Engineer: What surface does this nanobody cover on its target, a ribbon-helix-helix CopG domain-containing protein from Paracoccaceae?

Analyst: It spans one face of a helix and a neighboring short helix and loop, where hydrophobic side chains lie among charged ones. Every structure and binding effect here is computed, not measured.

Engineer: The target sequence is MEQHRLVTLRLPVSLIARIEARAHGDQIAPAEVIRRALIATLAEGETALAPNLMAARAVQEALAGAAGWLDLQHRLRQEGVVLRLRADRLALNSWPADRFILWLDDLGETLADLTLRFRAPFPGAIPRRRAQPPPEGAVARDIA

The starting nanobody, numbered sequentially rather than by an antibody scheme, is EVQLVESGGGLVQAGGSLRLSCVASGIFSSLDLMAWYRQPPGNERDWVATIFGERIKYADSVKGRFTVSRDNAKNTLYLQMNSLEPEDTATYYCWDIALGIWGQGTLVTVSS

A model of the two together, with the target as the first chain:
Amino acid sequence: MEQHRLVTLRLPVSLIARIEARAHGDQIAPAEVIRRALIATLAEGETALAPNLMAARAVQEALAGAAGWLDLQHRLRQEGVVLRLRADRLALNSWPADRFILWLDDLGETLADLTLRFRAPFPGAIPRRRAQPPPEGAVARDIA
Amino acid sequence: EVQLVESGGGLVQAGGSLRLSCVASGIFSSLDLMAWYRQPPGNERDWVATIFGERIKYADSVKGRFTVSRDNAKNTLYLQMNSLEPEDTATYYCWDIALGIWGQGTLVTVSS
């Protein structure tokens, strides 16, 4: 269910006149002209400027339904992403290009919590005493 | 461009409270996927909390004491910090994970 909020903007009078002319020509309300322009621009910008949002949404949706690690990976790959274990952290990479997108623990989803939830180690995990902990915070600033 | 500006930091006695604000400028910020991090003096940044849509997750060290909220009308993310301890002393940063943008940080000092 989508929630709505009232937003108030001050616009140049010349822009308002153009919005009203378009609304008249298209036989729609002036507010609909604005909404359609914003939706089109933000959808295009969201896709181009926020690839992490789409990937994070894929994780959230996949985790809501996943019954185990293999099920989770299957759901993620259908959305163009995949989990990789790196130094006791879960990286979310693009699939099939396998490029780093974000760390899952930045979303609040840790390897430890998911291992407990699924009652199994991440498939192919190497024993802990061979693993090296990642530098804390090292990746958080690499995407700009 | 979108910028994030944190405010609300300062000096507070142990047991006290502070409310941090993170104001996003720009029409592209939705505050839909945001995080709070903190960097104690001389240490690495630690995760504090992440808000994603209606879901909020907290680090174990702050659960029950810190609360994240969002006011989309003001384009502002909040961190309410209660029962503050000296170990909470840090520079606090907000991060728009969706856009990959960090704020400049606001210093919180908790004295004993």

What does the swap L33M in CDR1 do?

Analyst: It is expected to reduce affinity sharply. The binder's Leu33 rests against target Leu107, but with methionine the binder cannot be placed reliably. A longer, more flexible chain may fit that spot poorly.

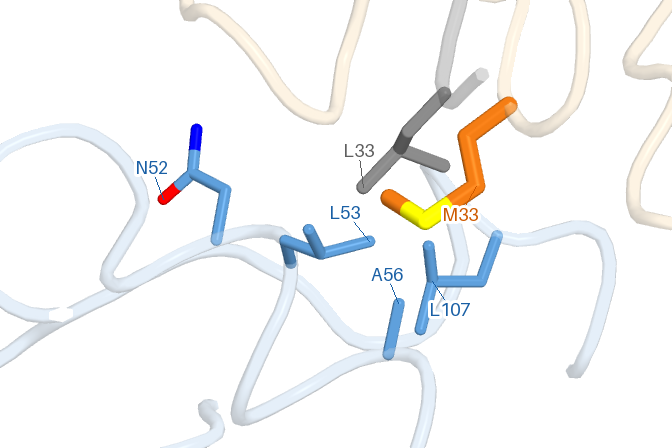
L33M near target Asn52, Leu53, Ala56 and Leu107, with the old side chain gray, the new one orange and target residues blue. The close-ups each come from a single predicted structure, whose polar contacts are dashed; the text follows the consensus of the predictions, so the two can differ.

Engineer: And L33Y, at the same position?

Analyst: The calculation disfavors it, though less heavily. Again no dependable binding arrangement emerges. Both replacements reach farther than leucine, which suggests limited room beside target Leu107. The starting design stays.

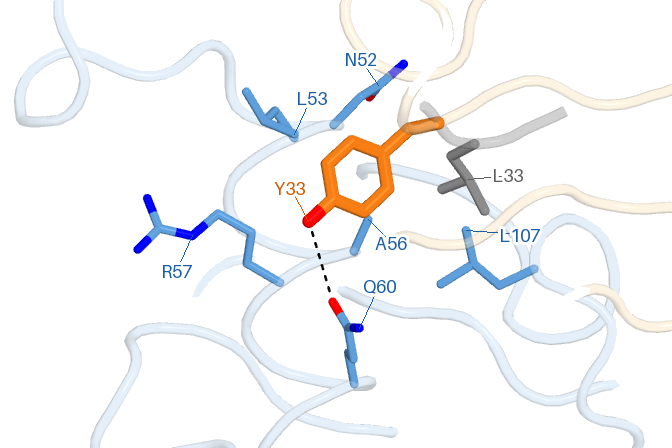
L33Y with target residues including Leu53, Ala56 and Leu107.

Engineer: What about F28I/G100K, in CDR1 and CDR3?

Analyst: The modelled interface improves, making this the best design so far. The binder's Phe28 only grazes target Thr41, and Ile28 makes no consistent contact. Lys100, unlike the glycine, reaches the target, lying against Phe100 and hydrogen bonding to the Ile101 backbone.

The binder resettles. Its Lys57 and Trp95 gain hydrogen bonds to target Gly108 and Asp106, and its Ile97 meets Leu102, while links to target Asn52 and Leu53 are lost. Lysine's reach plausibly helps, but neither swap is seen alone.

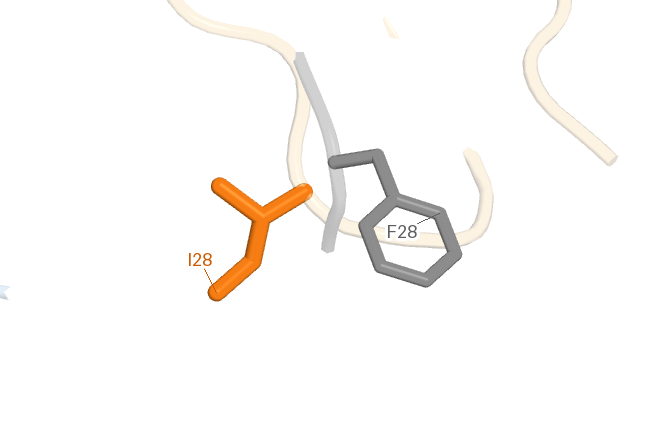
F28I, with the old binder overlaid on the new pose and no target residue close enough to draw.

Engineer: How does T50L/G53S in CDR2 fare?

Analyst: This mutant is strongly disfavored by the calculation, and its placement is uncertain. The binder's Thr50 hydrogen bonds to the backbone of target Asp106 and touches Leu107, while its Gly53 skims target Leu53. Losing the threonine hydroxyl could be costly, as could adding a side chain at the glycine.

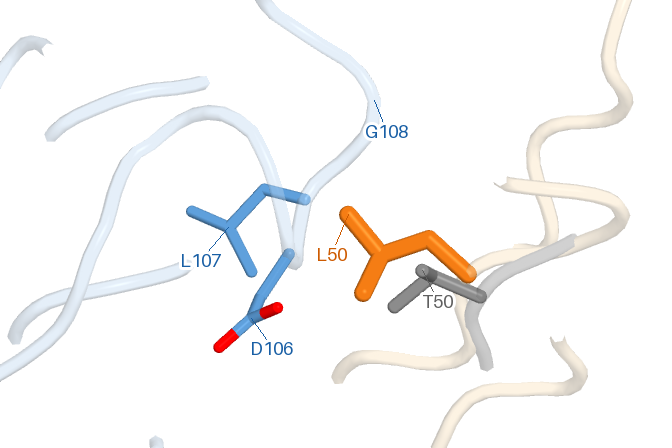
T50L, overlaid on the earlier design's pose, with target Asp106, Leu107 and Gly108.

Engineer: What happens with D32T/A98P, in CDR1 and CDR3?

Analyst: Predicted affinity is essentially unchanged, so neither swap is kept. The binder's Asp32 only brushes target Leu53, and threonine is similarly peripheral. As the binder shifts, Pro98 lacks alanine's backbone hydrogen bond to target Asn52 but keeps touching it and adds Leu49, perhaps an even trade.

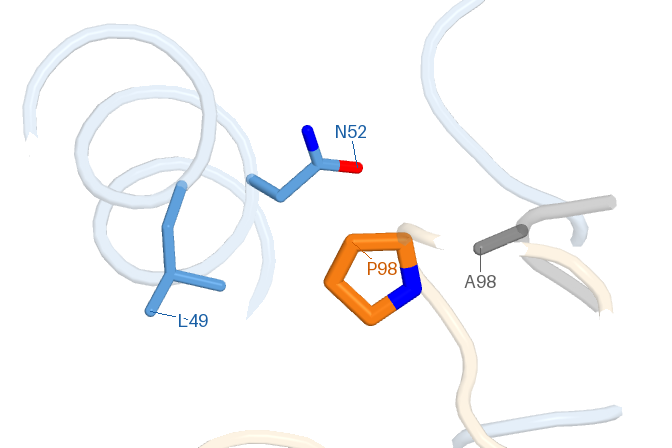
A98P beside target Leu49 and Asn52.

Engineer: And D32Y/K57Y, in CDR1 and CDR2?

Analyst: The modelled interface deteriorates severely, leaving no trustworthy arrangement. The binder's Lys57 forms a salt bridge with target Glu109 and a hydrogen bond to the Gly108 backbone. Tyrosine cannot supply that charge, though the second ring, at position 32, may share the blame.

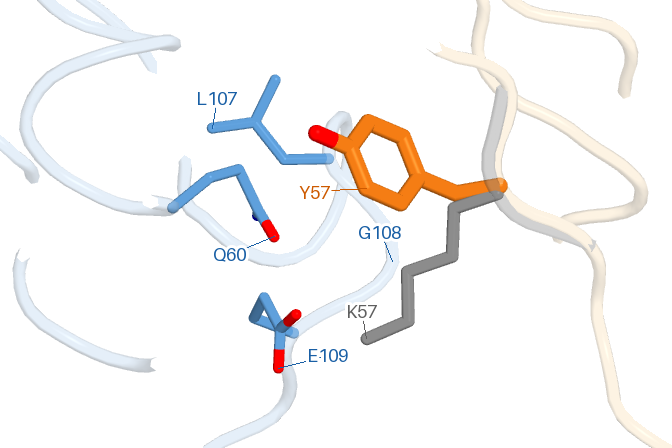
K57Y, overlaid on the earlier design's pose, with target Gln60, Leu107, Gly108 and Glu109.

Engineer: What does D32E do by itself?

Analyst: It is expected to enhance affinity and joins the best design so far. Where aspartate merely brushes target Leu53, glutamate lies against it and forms a salt bridge with target Arg57. Asp32 makes that bridge in the starting design but loses it after F28I/G100K, so the extra methylene probably supplies the missing reach. The binder adjusts, and its Ala98 regains target Leu53.

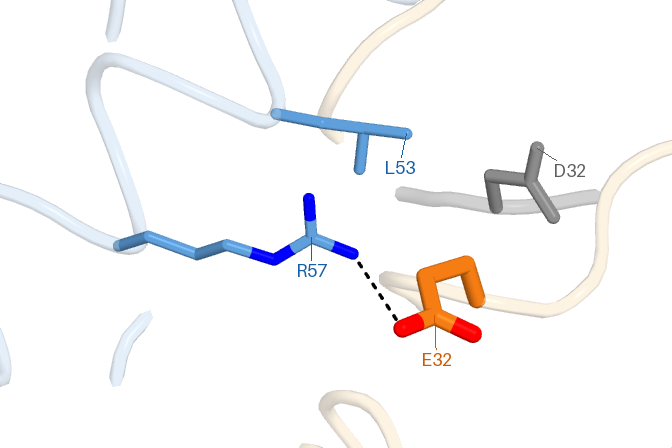
D32E with target Leu53 and Arg57.

Engineer: What about L99I in CDR3?

Analyst: The calculation disfavors it, so leucine stays. Both side chains contact target Leu49, but the binder's Ile97 loses target Leu102. Branching closer to the backbone may nudge the loop out of position.

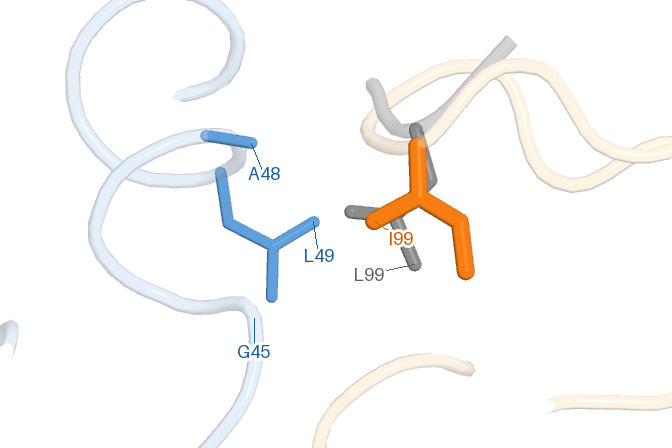
L99I near target Gly45, Ala48 and Leu49.

Engineer: How does F52L/A98I, in CDR2 and CDR3, come out?

Analyst: It is favored by the calculation, and both swaps carry forward. The binder's Leu52 covers target Ala56, Arg57 and Gln60 as phenylalanine does, so the ring appears dispensable. Ile98 lies against target Asn52 and Leu53, without alanine's backbone hydrogen bond. The binder moves, drawing its Leu33 back from target Leu53 and Leu107. More hydrophobic bulk at 98 may help, but the credit belongs to the pair.

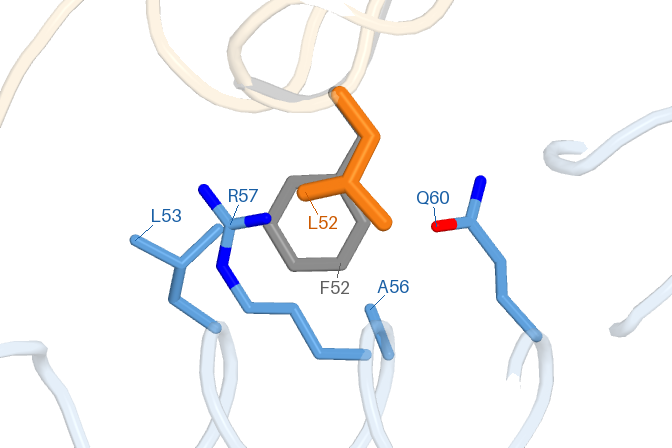
F52L, with the old binder overlaid on the new pose, beside target Leu53, Ala56, Arg57 and Gln60.

Engineer: And R55F/I56T in CDR2?

Analyst: The modelled interface is about as good as before, and the swaps are not adopted. Phenylalanine leans on target Gln60 as the binder's arginine does, and neither residue at binder position 56 keeps a regular contact. The charge at 55 seems unnecessary.

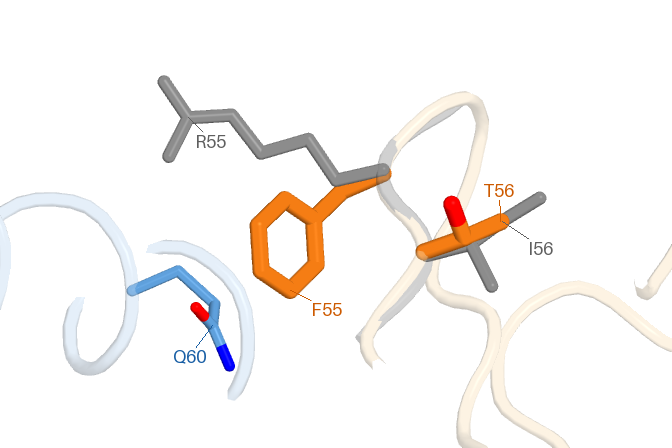
R55F/I56T, with the old binder overlaid on the new pose, near target Gln60.

Engineer: What follows from L52Y/K100E?

Analyst: A large drop in affinity is expected. The binder's Tyr52 leaves target Arg57 but touches more residues and hydrogen bonds to Glu109. Glu100 gives up lysine's hold on target Phe100 and Ile101, only grazing Asn52. The displaced binder gains contacts along the long helix, yet loses hydrogen bonds to target Gly108 and Asp106 and its contact with Leu102. Those anchors apparently outweigh the gains.

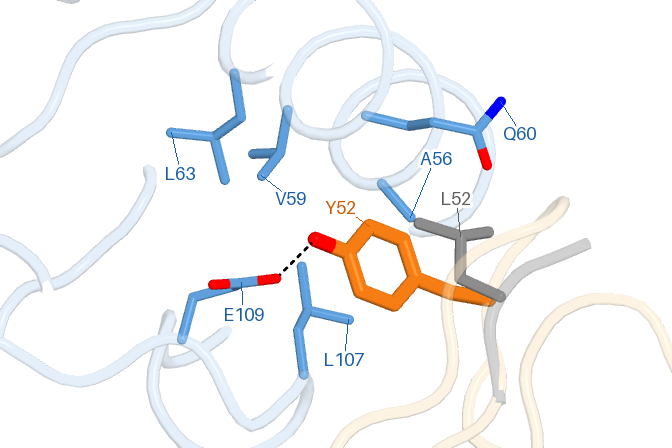
L52Y, with the old binder overlaid on the new pose, among target residues including Ala56, Gln60 and Glu109.

Engineer: What about K57I/I97W, in CDR2 and CDR3?

Analyst: The calculation heavily disfavors this mutant and finds no convincing placement. Isoleucine at 57 cannot pair with target Glu109. The binder's Ile97 nestles against target Leu102 and Asp106, where tryptophan may be too large. Either swap could be responsible.

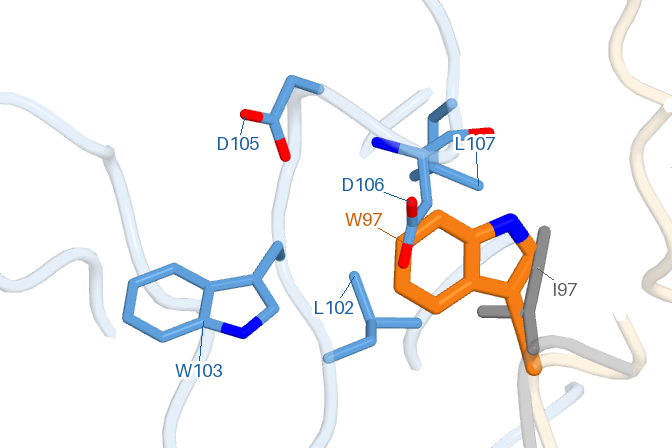
I97W, overlaid on the earlier design's pose, with target residues including Leu102, Asp106 and Leu107.

Engineer: And L33F/L52R?

Analyst: The modelled interface deteriorates greatly. The binder's Phe33 presses on target Leu53, Ala56, Arg57 and Leu107, where leucine sits lightly. Arg52 leaves target Ala56 and Arg57, bonding with Gln60 and Glu109. Despite further new contacts, the shifted binder loses its Tyr37 hydrogen bond to target Asp106, its Trp47 contact with Gly108 and its Glu32 contact with Leu53. The larger side chains may lever the framework away.

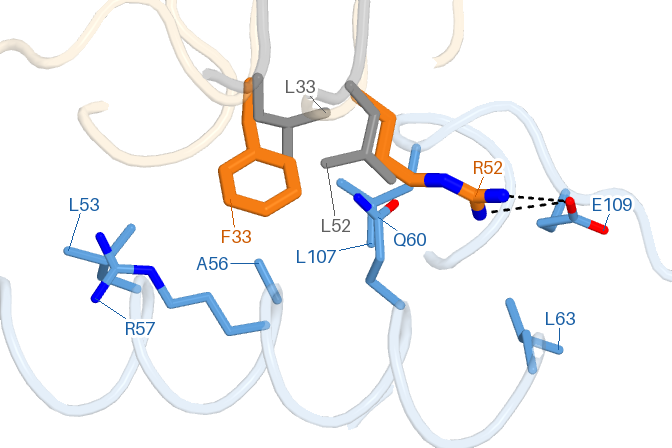
L33F/L52R, with the old binder overlaid on the new pose, near target Leu53, Ala56, Gln60 and Glu109.

Engineer: What does K57R do?

Analyst: It is expected to reduce affinity, so lysine remains. Arginine keeps the bonds to target Glu109 and Gly108 and adds one to the Leu107 backbone, though it fits less closely against Gly108. The binder's Arg55 also gains a salt bridge with target Glu61, and its Leu33 meets Leu53. These contacts do not explain the decline.

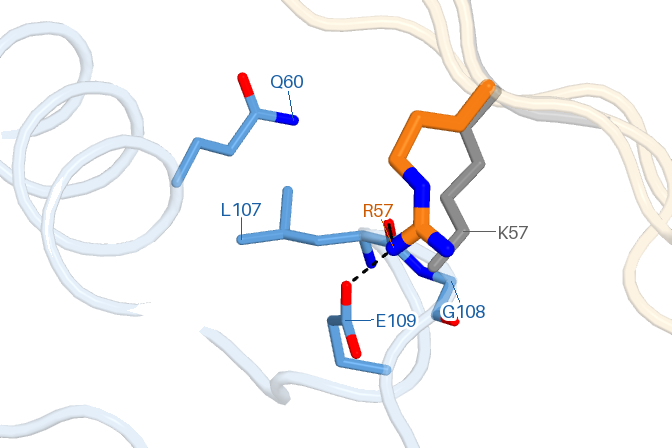
K57R with target Gln60, Leu107, Gly108 and Glu109.

Engineer: How about A35P/G53N, in CDR1 and CDR2?

Analyst: Strongly disfavored by the calculation. Old and new residues alike make only glancing contact, position 35 with target Asp106 and 53 with target Arg57. Farther off, the binder's Ile98 loses target Asn52, and its Lys100 loses the bond to Ile101. Adding proline or replacing glycine restricts the backbone, so the damage may be indirect.

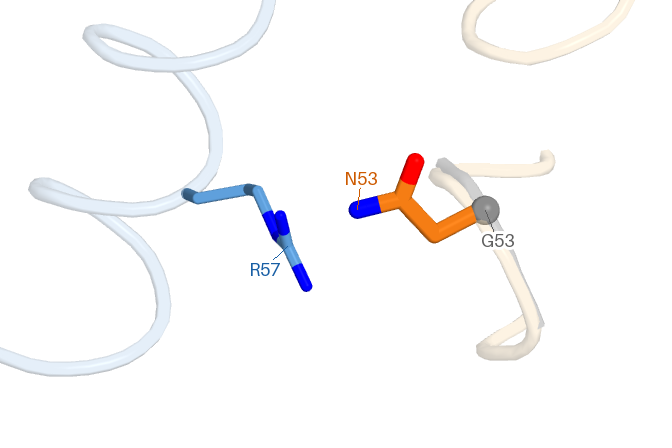
G53N, with the old binder overlaid on the new pose, beside target Arg57.

Engineer: And E32R/K100R?

Analyst: Predicted affinity falls steeply, with no reliable binding arrangement. Arginine at binder position 32 replaces the salt bridge to target Arg57 with likely repulsion. At 100 it keeps the charge but may not reproduce lysine's fit against target Phe100 and Ile101. Their effects cannot be separated.

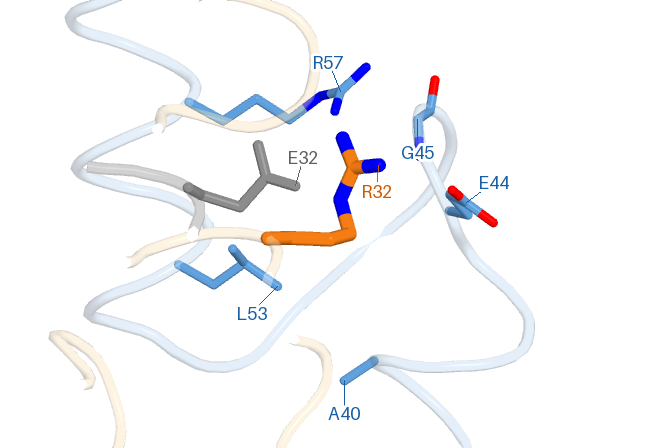
E32R with target residues including Leu53 and Arg57.

Engineer: Which design is best overall?

Analyst: The one carrying F28I/D32E/F52L/A98I/G100K. It is predicted to be far better than the start, with moderate confidence in its interface. Its sequence is EVQLVESGGGLVQAGGSLRLSCVASGIISSLELMAWYRQPPGNERDWVATILGERIKYADSVKGRFTVSRDNAKNTLYLQMNSLEPEDTATYYCWDIILKIWGQGTLVTVSS

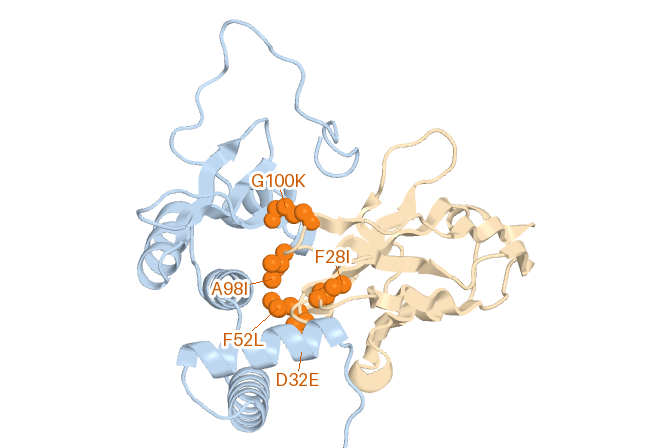
The final complex, with the target pale blue, the binder pale orange and side chains that differ from the start as orange spheres.

Engineer: So what does this target want from a binder?

Analyst: Along the long helix, the predictions favor glutamate at binder position 32, reaching target Arg57, and aliphatic residues at 52 and 98, covering Ala56, Asn52 and Leu53. Around target Asp106, they favor hydrogen bonds from binder Tyr37, Thr50 and Trp95, with Trp47 against Gly108 and Ile97 against Leu102. Lysine suits binder position 57, facing Glu109, and position 100, beside the Ile101 backbone. Positions 55 and 56 look tolerant.

They disfavor larger residues at 33, isoleucine at 99 and arginine at 57. On weaker evidence from paired swaps, they also argue against reversing the charge at 32 or 100, replacing Gly53, and adding bulk at 50 or 97. New contacts do not appear to compensate for loosening the hold on target Asp106 and Gly108.